The target is an antitoxin Xre/MbcA/ParS-like toxin-binding domain-containing protein from Pseudomonadota.

Here is its sequence: MATTGFLHQVISDEGFIAANTLAKVLHITQNDLAEVTGLSRDSVTKSARCKSRSTQARLRDTVEIINRVAEWSGGVGRAFAWFRSQPLPSFGDKTAEDLVKEGRAEAVKAYLARIADGGYA

And here is our starting nanobody: EVQVVESGGGLVQPGGSLRLSCAASGFLSGIDVDYIAWYRQAPGNQHERVAIILSDGSTSYPDSVKGRFTISRDNAKNTGYLQMNSLKSEDTAVYYCARYIQYRGSDELSSYWGQGTQVTVSS

Backbone model:
């Protein structure tokens, strides 16, 4: 039985991040997803708001970071746990979740790119 | 205003390789989101996304092609690629490239699709 990869599941054929599907794949509620991403409940649950530029940017940052970590963490579940819980000493022990909520997702992506170049795990 | 053209399809024997190209042209400046995906459709089947690459280079594949197909991009040439190795008869399909583009300052994410390129794997 073929399984679909994380990005394949959460990115629609129109290119949007599907918030309800993302919540299901991460095994959380949509309210939990709003908390994790720092979005309002309405931004996650209401279709028109979910497709807004700012909401999609936050969802995209979250998805891209989780996907990059899943490549070496052994799966999306472990990557999500890392995203929420792993303190990052280079950022004063903030987690990736903290940094994304602060609008610093690009700093997390740059950190992950350096790890990929110079090592892993 | 963006045009997408696939190329590189053809006839190949089982176990062989092909490299598909997805060239974009038109207004390609000031882009915040630029994802490239490859889809395929065989007669009698629903289309299937077989690869996606995000703006940051992150990729994903379904199990049916994982380990055999590799998507990549060359941003200087505005071109994406699908390297297909260890081809099987079930890979026979028309392959379509989709690009998802959102310009800086725009509220819209637009998709652009090519015309398709035929890949046939047979003895």
């Amino acid at each position: 039985m073929a399984t679909t990869g994380f990005l394949h599941q959460v990115i629609s054929d129109e290119g949007f991040i599907a918030a309800n599907t993302l919540a299901k794949v991460l095994h959380i509620t949509q309210n939990d997803l709003a908390e994790v991403t720092g979005l309002s409940r309405d931004s996650v649950t209401k279709s028109a708001r979910c497709k807004s530029r700012s909401t999609q940017a936050r969802l995209r940052d979250t998805v891209e970071i989780i996907n990059r970590v899943a490549e070496w963490s052994g799966g999306v579940g472990r990557a999500f746990a890392w995203f929420r819980s792993q303190p990052l000493p280079s950022f004063g022990d903030k987690t990736a979740e903290d940094l994304v909520k602060e609008g610093r997702a690009e700093a997390v992506k740059a950190y992950l790119a350096r790890i990929a170049d110079g090592g892993y795990a | 205003e963006v045009q997408v053209v696939e190329s590189g399809g053809g006839l190949v024997q089982p176990g062989g390789s092909l490299r598909l190209s997805c060239a974009a042209s038109g207004f390609l400046s000031g882009i915040d989101v630029d994802y490239i995906a490859w889809y395929r459709q065989a007669p009698g089947n629903q289309h299937e996304r077989v690869a996606i690459i995000l703006s940051d280079g992150s990729t994903s594949y379904p199990d049916s092609v994982k380990g055999r197909f590799t998507i990549s991009r060359d941003n200087a040439k505005n071109t994406g690629y699908l390297q297909m190795n260890s081809l099987k008869s079930e890979d026979t399909a028309v392959y379509y490239c989709a690009r998802y583009i959102q310009y800086r300052g725009s509220d819209e994410l637009s998709s652009y699709w090519g015309q398709g390129t035929q890949v046939t794997v047979s003895s």

Every structure and binding outcome that follows is a computed prediction, with no measurement behind it.

We begin with Tyr35→Arg, Tyr61→Phe and Ser106→Gly. With these edits, the binder is predicted to grip the target far worse, so the start remains our working design. Its Tyr35 rests against target Ile11 and Arg60 and hydrogen-bonds to Glu64. An arginine there might repel Arg60, but this variant cannot be placed reliably on the target, so that is only a guess.

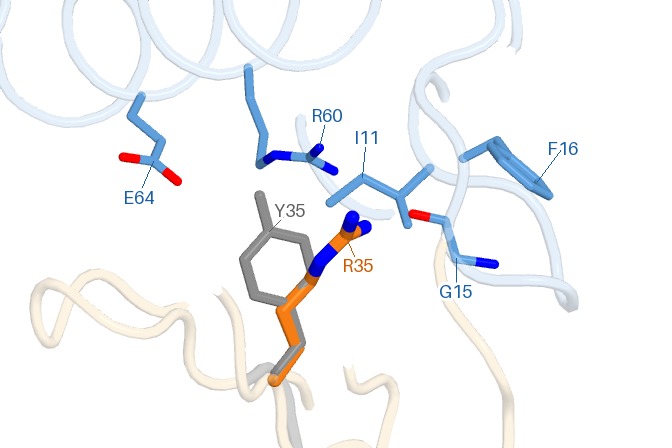
Tyr35→Arg, overlaid on the earlier pose, has the old side chain in gray, the new in orange, and target Ile11, Arg60 and Glu64 in blue. These views use one predicted model apiece and draw its polar contacts as dashes; a bond that most other predictions lack is treated as absent in the text.

Next come Asp56→Ser and Ser58→Asp, in CDR2. If they go ahead, the working design is expected to be outperformed, so we keep both. Binder Asp56 forms a salt bridge with target Arg68 but sits near the negative Glu64. Ser56 instead hydrogen-bonds to Glu64, while Asp58 takes over the bridge. The acid is still close to Glu64, but this arrangement seems to serve both target residues better.

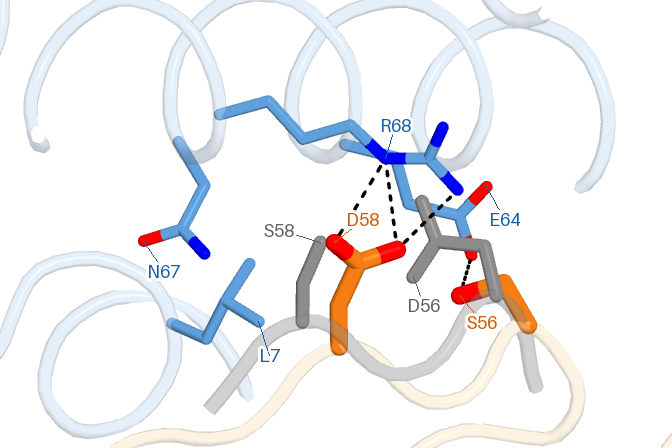
Asp56→Ser and Ser58→Asp appear beside target Leu7, Glu64, Asn67 and Arg68.

Following Asp32→Glu, Thr59→Ala and Gly105→Asp, predicted binding is stronger, and all three carry forward. Binder Glu32 keeps the salt bridge to target Arg53 and now also lies against it, plausibly through its longer reach. Binder positions 59 and 105 only graze the target, while Ser60 gains a hydrogen bond to the backbone of target Leu7. We cannot credit any single edit.

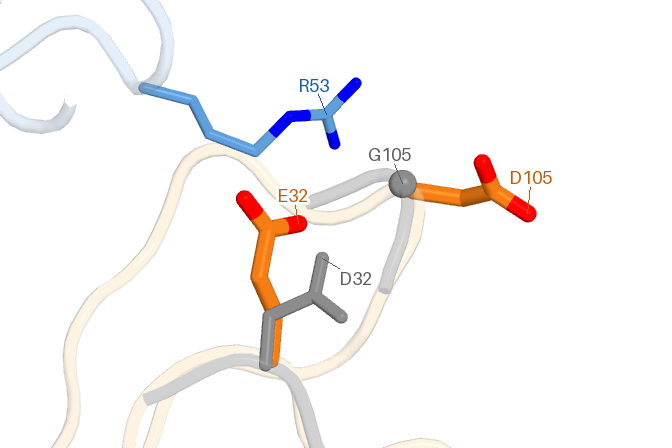
Asp32→Glu and Gly105→Asp are shown with target Arg53.

With Ser29→Gly, the modelled grip is about the same, and we keep the serine. Neither residue at this CDR1 position makes lasting contact with the target, which probably explains the indifference.

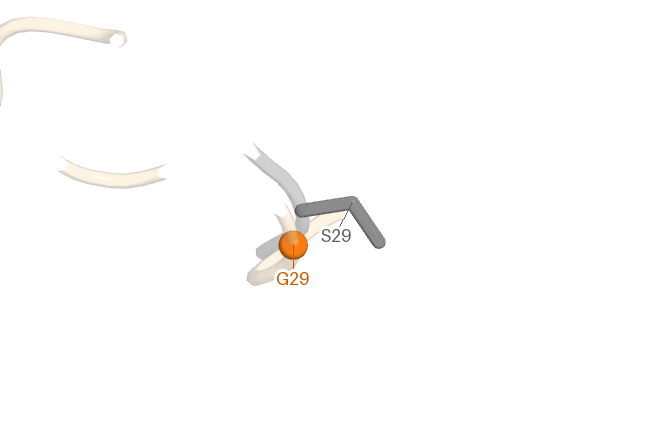
Ser29→Gly has no target residue near enough to draw.

If Asp58→Ser, Ala59→Thr and Asp105→Gly go ahead, the working design is predicted to remain the better binder. The variant gives up the salt bridge to target Arg68, and binder Ser60 loses its bond to the target's Leu7 backbone. Positions 59 and 105 stay peripheral, so the missing bridge is a plausible, though unisolated, cause.

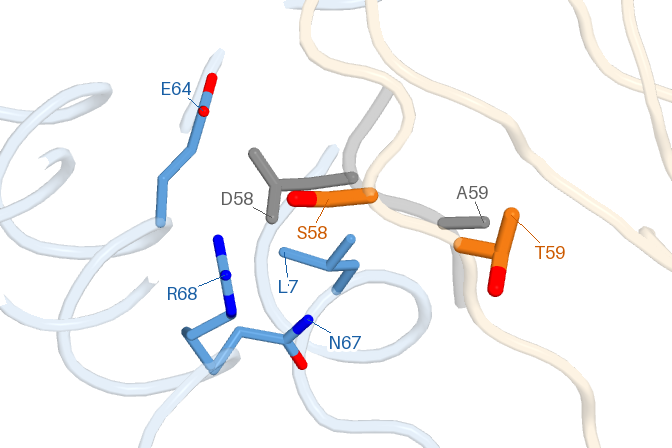
Asp58→Ser and Ala59→Thr are drawn near target Leu7, Glu64, Asn67 and Arg68.

Following Glu32→Trp, the nanobody is predicted to bind more weakly. Tryptophan still leans on target Arg53 but cannot form a salt bridge, and binder Gln102 loses its contact with that arginine. This lone edit suggests that negative charge is worth more here than a broad aromatic surface.

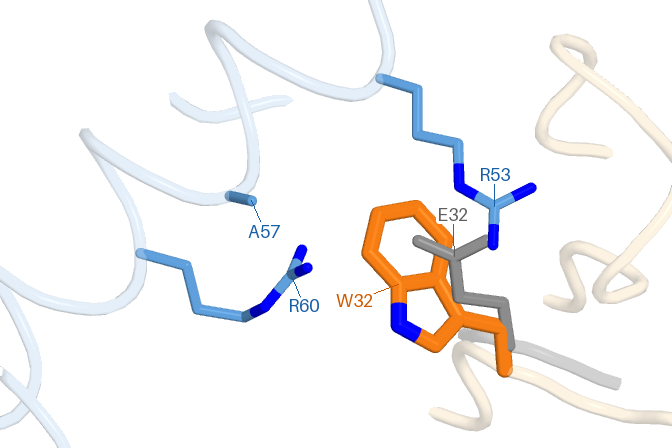
Glu32→Trp appears with target Arg53, Ala57 and Arg60.

With Leu54→Phe and Asp107→Glu, the computed grip is worse. Binder Phe54 meets the same target residues as leucine: Leu7, Ile11 and Glu64. Binder Glu107 gains a hydrogen bond to the backbone of target Arg53, while target Arg60 trades a hydrogen bond from binder Tyr35 for a salt bridge with Glu32. These contacts do not readily explain the decline.

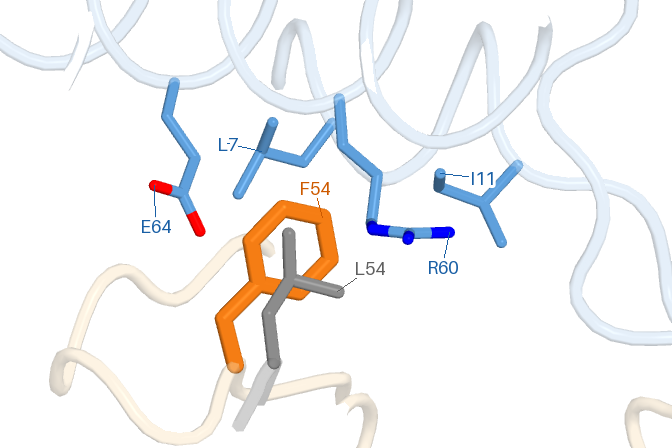
Leu54→Phe sits among target Leu7, Ile11, Arg60 and Glu64.

If we make Ser56→Asp, Asp58→Ser and Ser110→Asn, the working design is expected to stay ahead. Binder position 56 again presents a like charge to target Glu64 in place of a hydrogen bond, and the bridge to target Arg68 disappears. Position 110 has no stable contact either way, so the CDR2 pair seems the likelier cause.

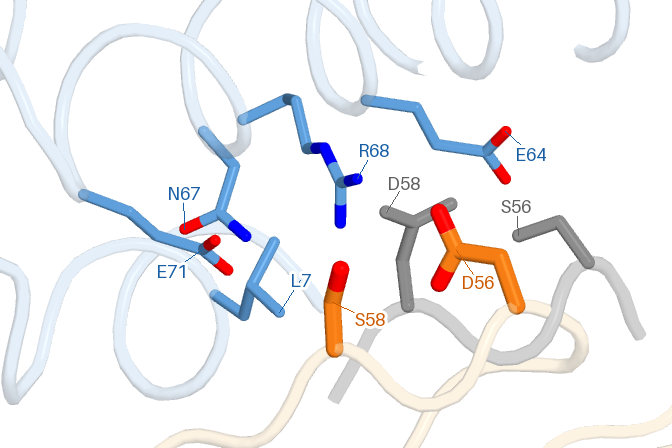
Ser56→Asp and Asp58→Ser are shown with target Glu64, Asn67, Arg68 and Glu71.

Following Leu109→Asp, predicted binding is far weaker. This CDR3 leucine nestles against target Gly15 and Phe16, whereas aspartate holds no lasting contact. A charged group is costly to remove from water, and it presumably gets little in return from this nonpolar patch.

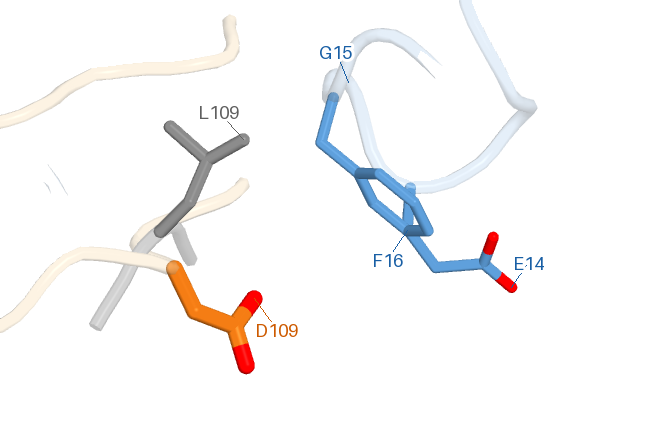
Leu109→Asp is drawn with target Glu14, Gly15 and Phe16.

With Ser60→Tyr and Asp105→Glu, the binder is predicted to grip far worse. Its small Ser60 hydrogen-bonds to the target backbone at Phe6, Leu7 and His8. Tyrosine still touches Leu7 but bonds to target Asn67 instead, and binder Ser56 loses its bond to target Glu64. Position 105 remains marginal, so I suspect that the bulky ring unsettles CDR2.

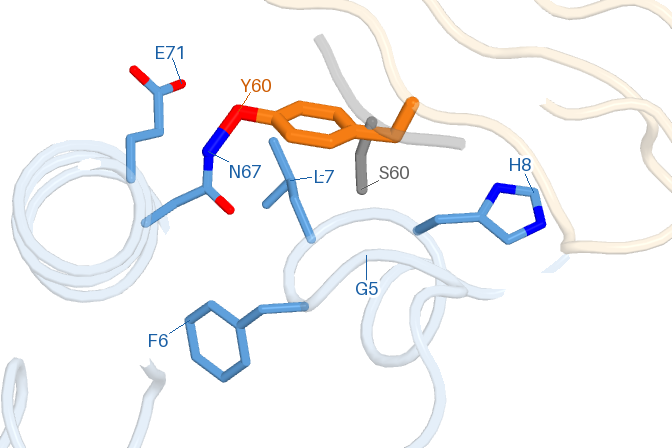
Ser60→Tyr appears beside target Phe6, Leu7, His8 and Asn67.

If Asp58→Thr, Arg104→Thr and Ser106→Asn go ahead, the working design is predicted to be the better binder by far. The backbone of binder Thr104 gains a hydrogen bond to target Arg53, and position 106 still only brushes that residue. Neutral Thr58, however, loses the salt bridge to target Arg68. That probably contributes, although the other edits may share the blame.

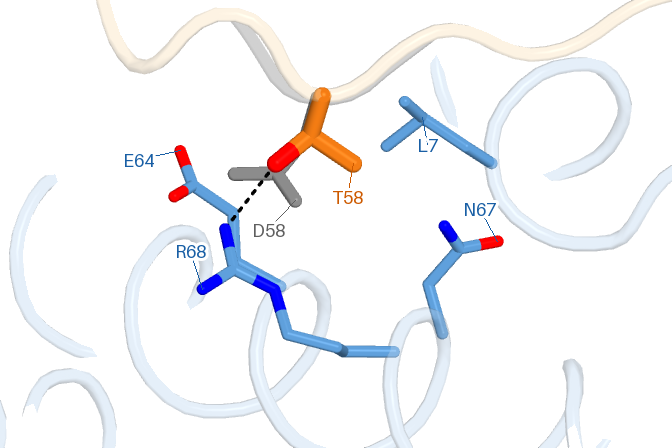
Asp58→Thr is shown near target Leu7, Glu64, Asn67 and Arg68.

Following Ser55→Thr, the nanobody is predicted to bind more strongly, and this becomes our working design. Neither residue steadily touches the target, so contacts do not explain the gain. Perhaps the branched threonine helps shape CDR2, but that is speculation.

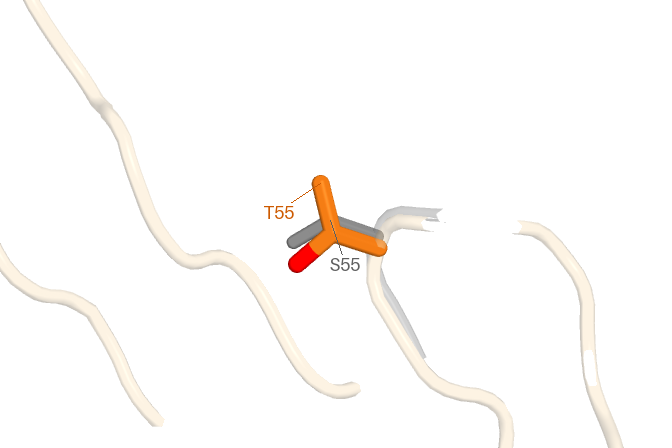
Ser55→Thr is shown with no target residue within drawing range.

With Ser56→Asp, Asp58→Ser and Ala59→Thr, the modelled grip is far worse. Binder Asp56 takes back the salt bridge to target Arg68, but puts a like charge by Glu64 where serine offers a hydrogen bond. Binder Ser60 also loses its bond to the target's Leu7 backbone. Apparently, bridging to Arg68 is not enough by itself.

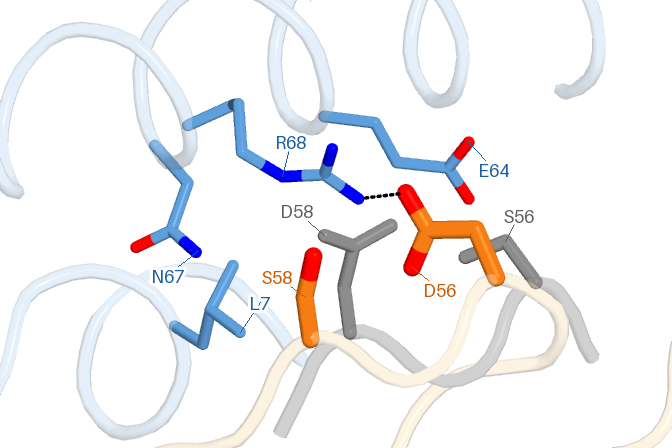
Ser56→Asp and Asp58→Ser are drawn alongside target Leu7, Glu64, Asn67 and Arg68.

If we make Leu54→Phe and Ser106→Arg, the working design is expected to remain the stronger binder. Binder Phe54 extends its contacts to target Arg60 and Val63, while binder Arg106 scarcely reaches target Arg53. The contacts offer no clear explanation. Both phenylalanine variants fall behind, hinting that leucine fits better, but each carries another edit.

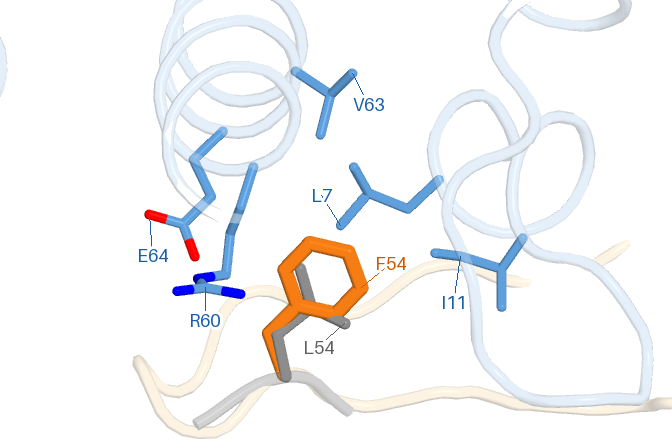
Leu54→Phe appears among target Leu7, Ile11, Arg60, Val63 and Glu64.

Following Asp107→Gly and Leu109→Val, computed binding is far weaker. Binder Val109 is still hydrophobic, but it loses target Phe16 and only skims Gly15, suggesting that reach matters too. Position 107 hardly touches the target either way, though glycine could also loosen the loop.

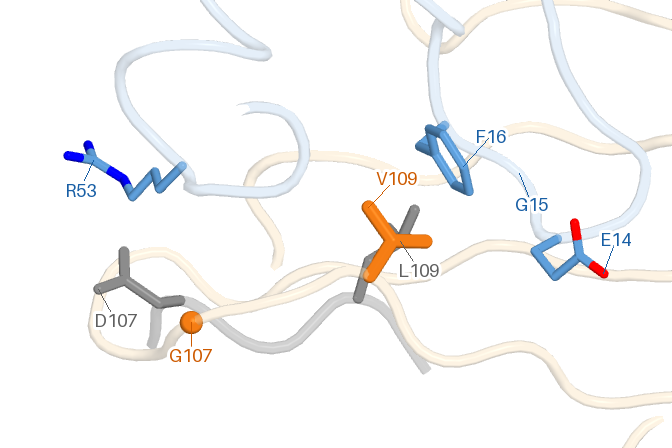
Asp107→Gly and Leu109→Val are shown with target Glu14, Gly15, Phe16 and Arg53.

Our best design overall therefore carries Asp32→Glu, Ser55→Thr, Asp56→Ser, Ser58→Asp, Thr59→Ala and Gly105→Asp. It is predicted to bind far better than the start, with a confidently modelled interface.

Here is its sequence: EVQVVESGGGLVQPGGSLRLSCAASGFLSGIEVDYIAWYRQAPGNQHERVAIILTSGDASYPDSVKGRFTISRDNAKNTGYLQMNSLKSEDTAVYYCARYIQYRDSDELSSYWGQGTQVTVSS

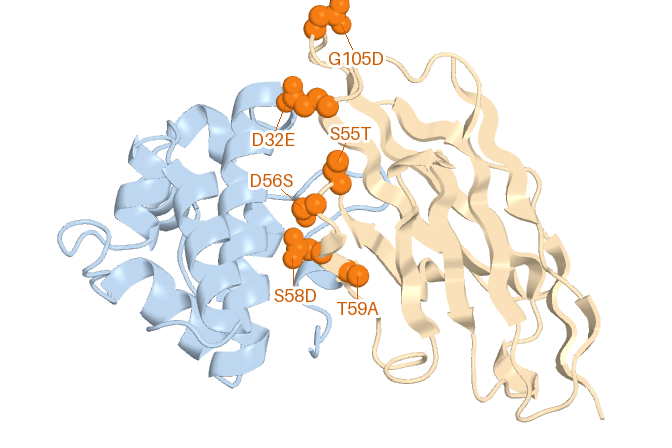
The whole complex shows the target in pale blue and the binder in pale orange, with side chains that differ from the start as orange spheres.

So what does this target want? The predictions favor acids facing its arginines: binder Glu32 at target Arg53, and binder Asp58 at target Arg68. They favor small hydrogen-bonding side chains at binder positions 56 and 60, facing target Glu64 and the backbone around Leu7 and His8, respectively. For the nonpolar patches they favor leucines, with binder Leu54 on target Leu7 and Ile11, and binder Leu109 on target Gly15 and Phe16.

The modelled interface also retains binder Tyr35 against target Arg60. Binder Tyr39, Arg49 and Tyr100 hold the target's stretch from His8 to Gly15, although no variant tests them, and Thr55 is favored without steady contact.

The clearest predicted warnings, from single edits, are against tryptophan at binder position 32 and aspartate at 109. The combined edits argue more tentatively for avoiding arginine at 35, aromatic rings at 54 or 60, an acid at 56, a neutral residue at 58, and a shorter hydrophobic side chain at 109.